Side-chain replacements in a minibinder against a cytochrome c domain-containing protein

The target is a cytochrome c domain-containing protein from Burkholderiales.

Target sequence: MKSIGPDQRKRLRWRPAPTFITCALTVSCIVQAQESPLGATIATKGTAKGIPACISCHGAQGEGNAAAGFPRLAGAGAPYLEAQLDAFANGQRKSTVMQPFAKIMSSEGRMAVAEYFSRMPPPADARPENSSSAVPSDTGAWLATRGRWEQGLPACTQCHGPGGSGVGAAFPPLAGQPASYISAQLHAWQKGMRPPGPLALMPVIASKLSEADIKAVSNYYAAEPTTGNVKSVGETRR

Starting binder sequence: MKKRLKITNVEIVAEYEDKNGIPYTVIDFEADGEPYRAFFMPDWPGGDLPDDTPYEAVKRFLRFIAKQ

Backbone model:
Amino acid sequence: MKSIGPDQRKRLRWRPAPTFITCALTVSCIVQAQESPLGATIATKGTAKGIPACISCHGAQGEGNAAAGFPRLAGAGAPYLEAQLDAFANGQRKSTVMQPFAKIMSSEGRMAVAEYFSRMPPPADARPENSSSAVPSDTGAWLATRGRWEQGLPACTQCHGPGGSGVGAAFPPLAGQPASYISAQLHAWQKGMRPPGPLALMPVIASKLSEADIKAVSNYYAAEPTTGNVKSVGETRR
Amino acid sequence: MKKRLKITNVEIVAEYEDKNGIPYTVIDFEADGEPYRAFFMPDWPGGDLPDDTPYEAVKRFLRFIAKQ
Repeated sequence: MKSIGPDQRKRLRWRPAPTFITCALTVSCIVQAQESPLGATIATKGTAKGIPACISCHGAQGEGNAAAGFPRLAGAGAPYLEAQLDAFANGQRKSTVMQPFAKIMSSEGRMAVAEYFSRMPPPADARPENSSSAVPSDTGAWLATRGRWEQGLPACTQCHGPGGSGVGAAFPPLAGQPASYISAQLHAWQKGMRPPGPLALMPVIASKLSEADIKAVSNYYAAEPTTGNVKSVGETRR
Repeated sequence: MKKRLKITNVEIVAEYEDKNGIPYTVIDFEADGEPYRAFFMPDWPGGDLPDDTPYEAVKRFLRFIAKQ
């Protein structure tokens, strides 16, 4: 019934011509969207002002640290990562660990490291793909893929994408995040310690989850593969 | 009275089936000028109704989640 096209990686309309063909070339020359040495330097070496290398906590490949509860950064959208660093810096997102570092990082530095990690590929996952049935078998899988609509709880994938792979600037990846990180974020929204985010959805969603629900969905996504999980979305016809 | 989001530029951009056989309609939209993408399943109580336009589906989805 509906057209199929590439998912989060291509938001292009299938119409080929830009809307202002007569003048578009001169505007294109202004784009400087590239990885800068500043982001890589801060991420791998830190700064003289006391910011440690980001990878010392978040992993050399941005994979995070499950034992310590430090999130994966690799492949998250740059606007999302920058927005989180800004929220730590201005106190809207509470963290005794990240707030001091974000505060002393310049806004240029926050943007640069956000771009750096956003271009990293999702961490490799050596486990074989699960071939289980189409019907979810536990509460975490059910919440993630089906939701609980009688309570106004949509499937996590309706916003965070298939497999929790992440969507654009608003909806970060969930796959392969530490379970303790996911549960801490849901609790932080319940306690008002984190900005509501786009459309103010996550505080509402978090408020409807029981402690058992939080544990179940957090464990589910921590076990989800970070690569190869999502089939390519077909091309839209027309 | 709650503030209404201004929903504009609603477009169906893809349909696909995930590894579990769950069909999705992928809809891009803007809310108060910011771009979003959401994934809609046909068989859930908050999903598409048979006669919903993509615009109505997005509005229903956001309002259903926002209920207190």

All structures and outcomes here are computed rather than measured, with each effect judged by comparing predicted interfaces.

1. In the binder's third strand, Phe39 hydrogen-bonds through its backbone to target Gln158 and rests against Gln158, Gly161, Pro162 and Val167. What does Phe39Leu do? Predicted binding is reduced, so the starting design stays. Leucine keeps the hydrogen bonds but misses Gly161, the binder shifts, and its Met41 leaves Gln158. The flat ring probably covers this surface more fully.

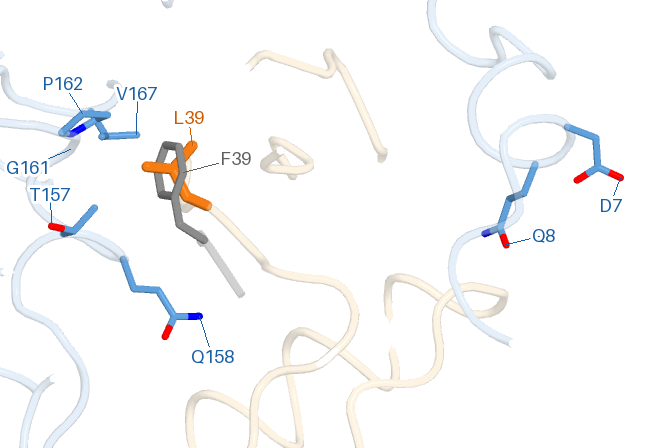
Phe39Leu beside target Gln158, Gly161, Pro162 and Val167, with the old side chain gray, the new one orange and target residues blue. Here and below, any dashes link polar atoms that lie close in one sampled model; some don't hold up in repeat predictions, and the text doesn't count them.

2. Tyr36, on the same binder strand, touches target Ala170, Phe171, Pro198 and Leu199. How does Tyr36Met fare? It brings a large predicted gain and is carried forward. Methionine keeps Phe171 and Leu199, and the binder resettles: its Met1 reaches target Leu201 and its Ala31 meets Leu199, although its Tyr24 loses a hydrogen bond to target Thr157. A flexible, nonpolar side chain may let the binder sit better on this hydrophobic patch.

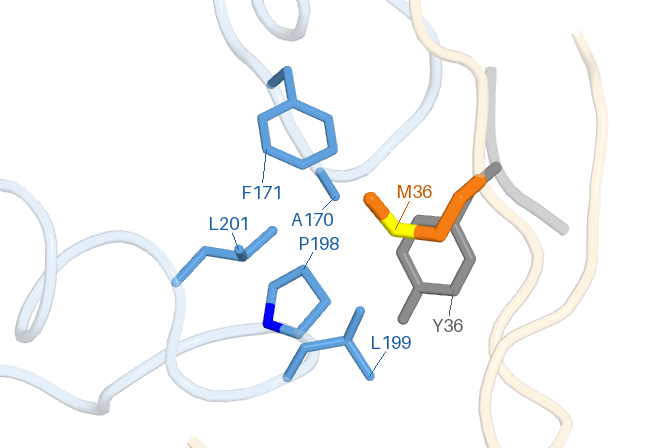
Tyr36Met with target Ala170, Phe171, Pro198, Leu199 and Leu201.

3. What happens when Phe39Lys replaces the binder ring lying on target Gln158, Gly161, Pro162 and Val167? The variant is predicted to bind far worse than the best design so far and is dropped. It cannot be placed reliably on the target, so its contacts are unknown. A charge is plausibly costly on this uncharged surface, where even leucine falls short.

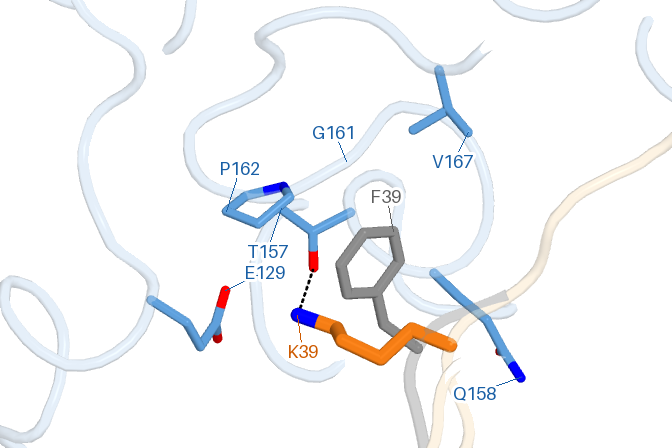
Phe39Lys with target Gln158, Gly161, Pro162 and Val167.

4. Phe64, in the binder's helix, contacts target Trp149, Gly152 and Leu153. What follows from Phe64Ile? The predicted loss is large, and phenylalanine stays. Isoleucine still meets Trp149 and Gly152 but not Leu153, and binder Met1 leaves target Leu201. Its branching close to the backbone may fit poorly here, since the lost contacts alone seem modest for such an effect.

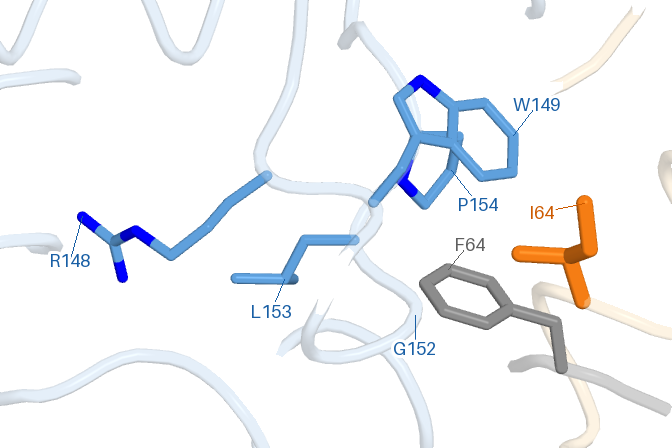
Phe64Ile near target Trp149, Gly152 and Leu153.

5. Binder Pro45 sits in a loop against target Trp149. How does Pro45Ile compare? Predicted binding is essentially unchanged, and the replacement is not kept. Isoleucine only grazes target Arg146. As the binder shifts, its Leu49 and Arg60 take up contact with Trp149 while some contact with target Gln158 disappears, so gains and losses may cancel.

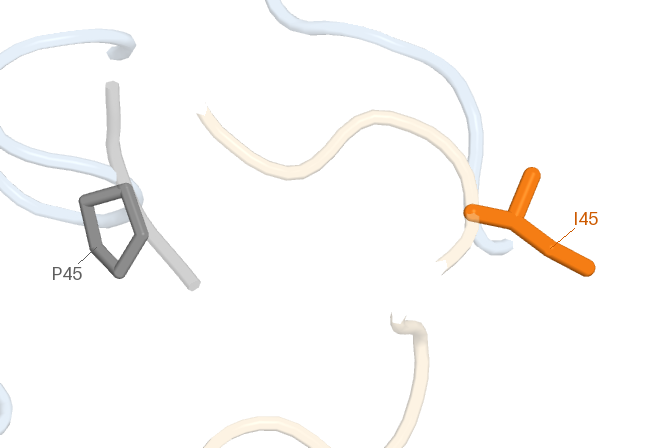
Pro45Ile, with the old binder laid onto the new pose and no target residue close enough to draw.

6. What is the effect of Glu34Tyr, at a third-strand binder position touching target Pro198 and Leu199? It comes out about level in the prediction, so glutamate remains. Tyrosine holds only Pro198, and a shift brings binder Trp44 against target Arg146. The ring apparently finds no extra surface to cover.

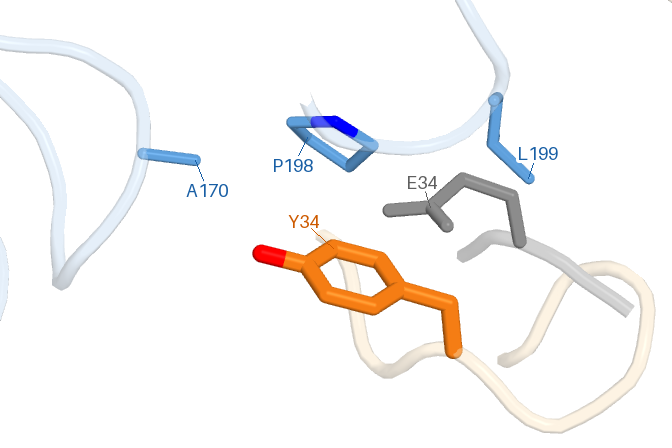
Glu34Tyr with target Ala170, Pro198 and Leu199.

7. Binder Asp48 lies in a loop and makes no lasting contact with the target. What does Asp48Leu do? Predicted binding is improved, making this the best design so far. Leucine has no steady target partner either, but the binder moves, and its Trp44 now lies against target Trp142 and Arg146 and hydrogen-bonds to the Arg146 backbone. Binder Met41 and Phe64 let go of target Gln158 and Gly152, respectively. The benefit seems indirect, perhaps arising because the loop settles differently without the charge.

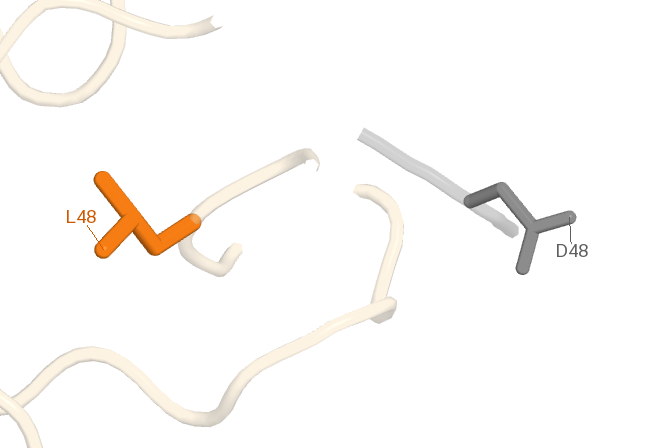
Asp48Leu, with the old binder overlaid on the new pose and no target residue near enough to show.

8. Binder Tyr16, in the first strand, touches target Pro162, while binder Phe64 leans on target Trp149. How do Tyr16Val and Phe64Gly fare together? The pair comes out ahead in the prediction, and both are kept. Valine meets target Val230 and Ser232, and binder Lys19 gains a salt bridge to target Glu224 and contact with Pro225. Glycine merely brushes target Trp149, Gly152 and Lys208, and binder Ile65 takes over from Phe61 on Trp149. Neither replacement can be credited alone. Still, position 64 evidently can do without a ring here, which suggests that isoleucine's trouble in step 4 lies in its shape.

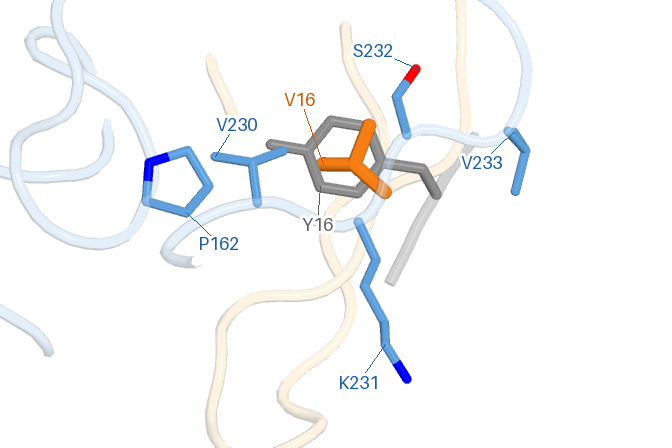
Tyr16Val with target Pro162, Val230, Lys231 and Ser232.

9. Binder Glu34 still rests on target Pro198 and Leu199. What comes of Glu34Ser? There is no clear predicted gain or loss, and serine is not adopted. It makes only glancing contact with Leu199. Together with step 6, this suggests that packing at position 34 contributes little.

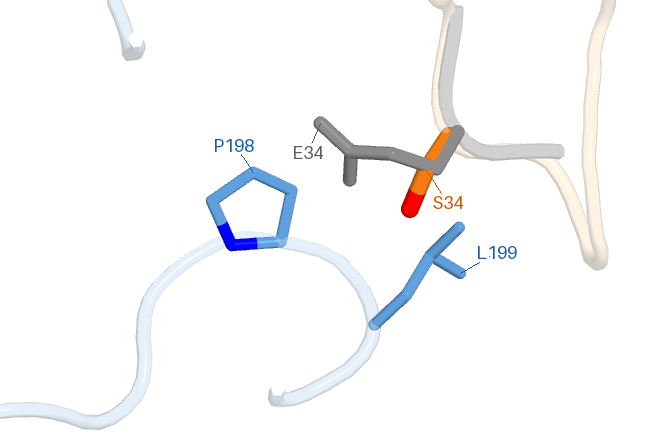
Glu34Ser beside target Pro198 and Leu199.

10. Binder Arg37, in the third strand, contacts target Val167, and Leu62, in the binder's helix, skims target Leu199. What do Arg37Ile and Leu62Lys do? This variant is expected to be a much weaker binder and is set aside. Isoleucine keeps Val167, lysine finds no stable target contact, and binder Met1 and Ile65 lose target Leu201 and Trp149, respectively. A charge near the hydrophobic patch may disturb the helix, but the two replacements are not tested separately.

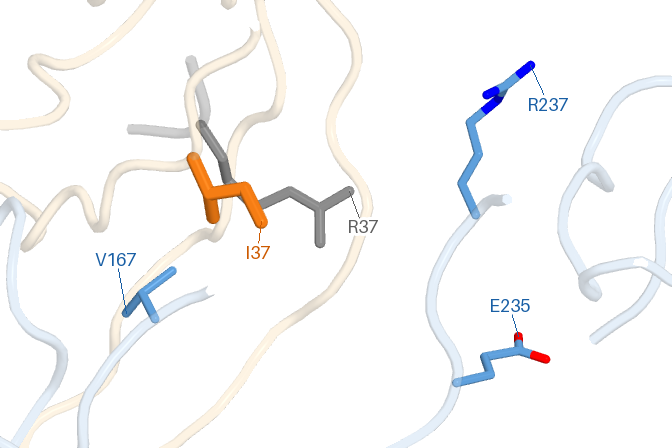
Arg37Ile with target Val167, Glu235 and Arg237.

11. How does Met41Leu turn out, in the binder loop where methionine lies against target Arg146? Predicted binding holds steady, and methionine stays. Leucine makes the same contact, so either nonpolar side chain seems adequate.

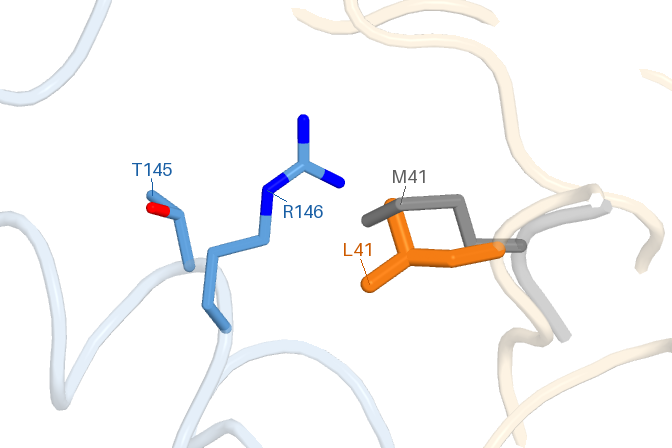
Met41Leu beside target Thr145 and Arg146.

12. Binder Leu5, in a loop, touches target Leu199, while Ala38, in the binder's third strand, scarcely reaches target Gln158. What results from Leu5Phe with Ala38Asn? The variant is predicted to bind about as well as the best design so far, and neither replacement is kept. Phenylalanine stays on Leu199, and asparagine meets target Val167 as binder Arg37 leaves it. Among other exchanges, binder Phe39 gains target Cys159 and binder Lys19 loses target Pro225. Contact appears to be mostly redistributed.

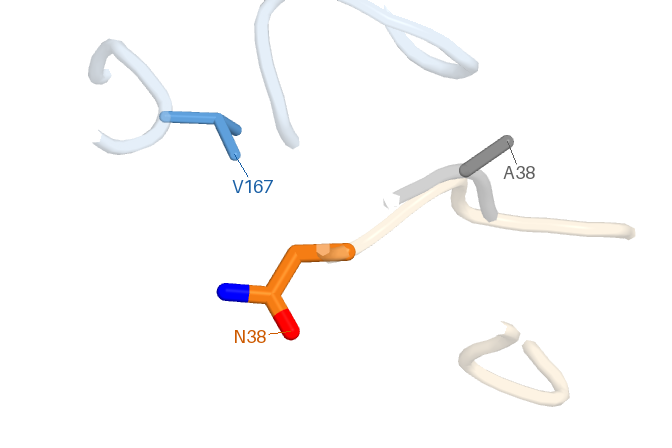
Ala38Asn near target Val167, with the old binder laid onto the new pose.

13. In the binder's first strand, Glu17 pairs backbone to backbone with target Lys231. In its helix, Ile65 touches target Trp149, Pro154 and Leu201, with a backbone hydrogen bond to Lys208. How do Glu17Tyr and Ile65Val compare? They leave predicted binding about the same and are not carried forward. Tyrosine adds contact with target Val233, while valine gives up Leu201. The hydrogen bonds persist, probably because they use the binder's backbone.

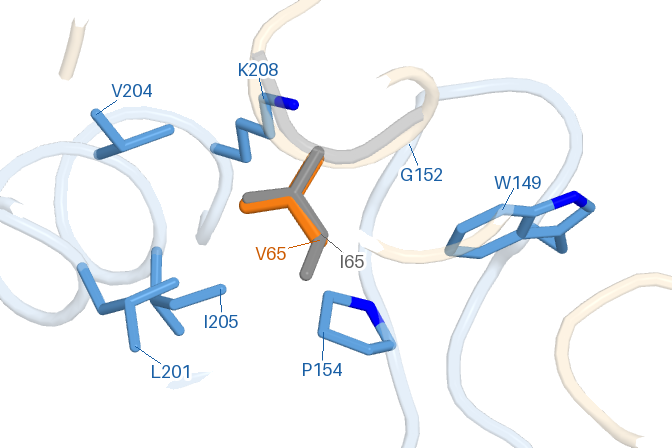
Ile65Val with target Trp149, Pro154, Leu201 and Lys208.

14. Binder Leu5 lies on target Leu199, and Glu15, in the binder's first strand, just grazes target Val233. What do Leu5Met and Glu15Leu bring? The prediction is close to a tie, and the design stays as it is. Methionine retains Leu199, leucine lies against Val233 and forms a backbone hydrogen bond with it, and binder Met1 reaches target Val204. The contacts do not explain why these additions yield no gain.

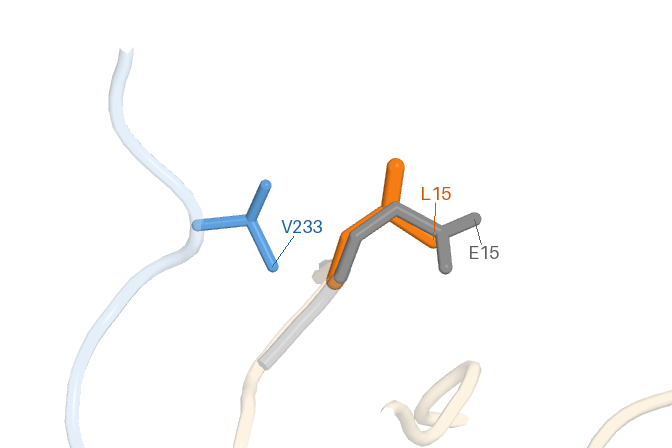
Glu15Leu beside target Val233.

15. What does Ile65Val do alone, at the binder position that touches target Trp149, Pro154 and Leu201 and bonds to Lys208? Predicted binding is effectively unchanged, so isoleucine remains. Valine preserves everything except the Leu201 contact, which therefore looks dispensable for this residue.

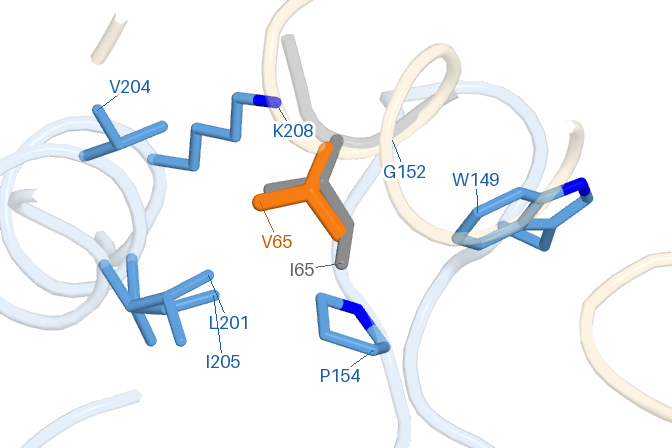
Ile65Val among target Trp149, Pro154, Leu201, Val204 and Lys208.

16. Binder Met36 now nestles against target Phe171, Leu199 and Leu201. How does Met36His fare? It is expected to bind about equally well and is not kept. Histidine touches only Leu199, and binder Glu34 leaves the patch, but binder Ile22 and Tyr24 reach target Thr145 and Thr157, respectively. These may compensate. Since methionine and histidine are both smaller than tyrosine, size may matter more here than being nonpolar.

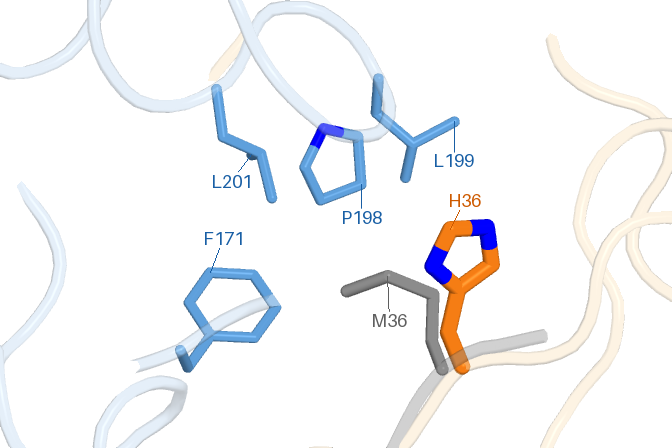
Met36His with target Phe171, Pro198, Leu199 and Leu201.

17. In the binder's helix, Arg60 lightly touches target Trp149, and Ile65 covers target Trp149, Pro154 and Leu201 while bonding to Lys208. What is the effect of Arg60Leu with Ile65Lys? The result is a predicted loss, and both are discarded. Each new residue only brushes Trp149. Binder positions 65 and 67 lose their backbone hydrogen bonds to Lys208, and binder Trp44 loses its bond to target Arg146, although binder Phe61 and Ala66 gain contact with Trp149. Lysine probably suits this nonpolar site less than isoleucine or valine does, but its effect is not isolated.

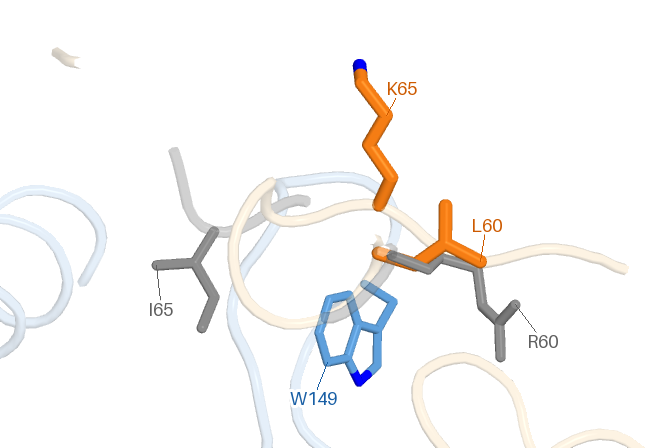
Ile65Lys and Arg60Leu near target Trp149, with the old binder overlaid on the new pose.

The best design overall comes from step 8. It carries Tyr16Val, Tyr36Met, Asp48Leu and Phe64Gly, has a confidently modelled interface, and is predicted to bind far better than the start.

Final binder sequence: MKKRLKITNVEIVAEVEDKNGIPYTVIDFEADGEPMRAFFMPDWPGGLLPDDTPYEAVKRFLRGIAKQ

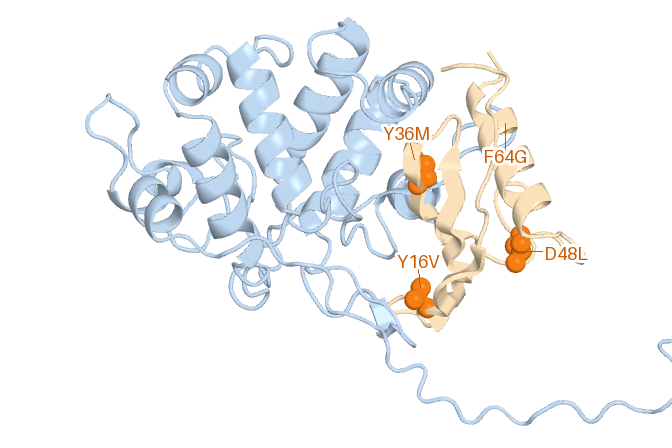
The whole final complex, with the target pale blue, the binder pale orange and side chains that differ from the start as orange spheres.

For this target, the predictions favor phenylalanine at binder position 39, with its ring across target Gln158, Gly161, Pro162 and Val167 and its backbone bonded to Gln158. At position 36, facing the patch around target Leu199, they favor a medium-sized side chain, with methionine and histidine about equal. Position 65 suits nonpolar isoleucine or valine against target Trp149 and Pro154. Leucine is preferred to aspartate at 48, possibly because it helps binder Trp44 reach target Trp142 and Arg146. Val16 and Gly64 are favored as a pair, in a design where binder residues 16 to 19 run along target Asn229 to Ser232. Binder positions 5, 34, 41 and 45 tolerate the replacements tried.

The predictions argue against leucine and especially lysine at 39, bulky tyrosine at 36, and isoleucine at 64. They also caution against lysine at helix positions 62 and 65, though each appears only alongside another replacement.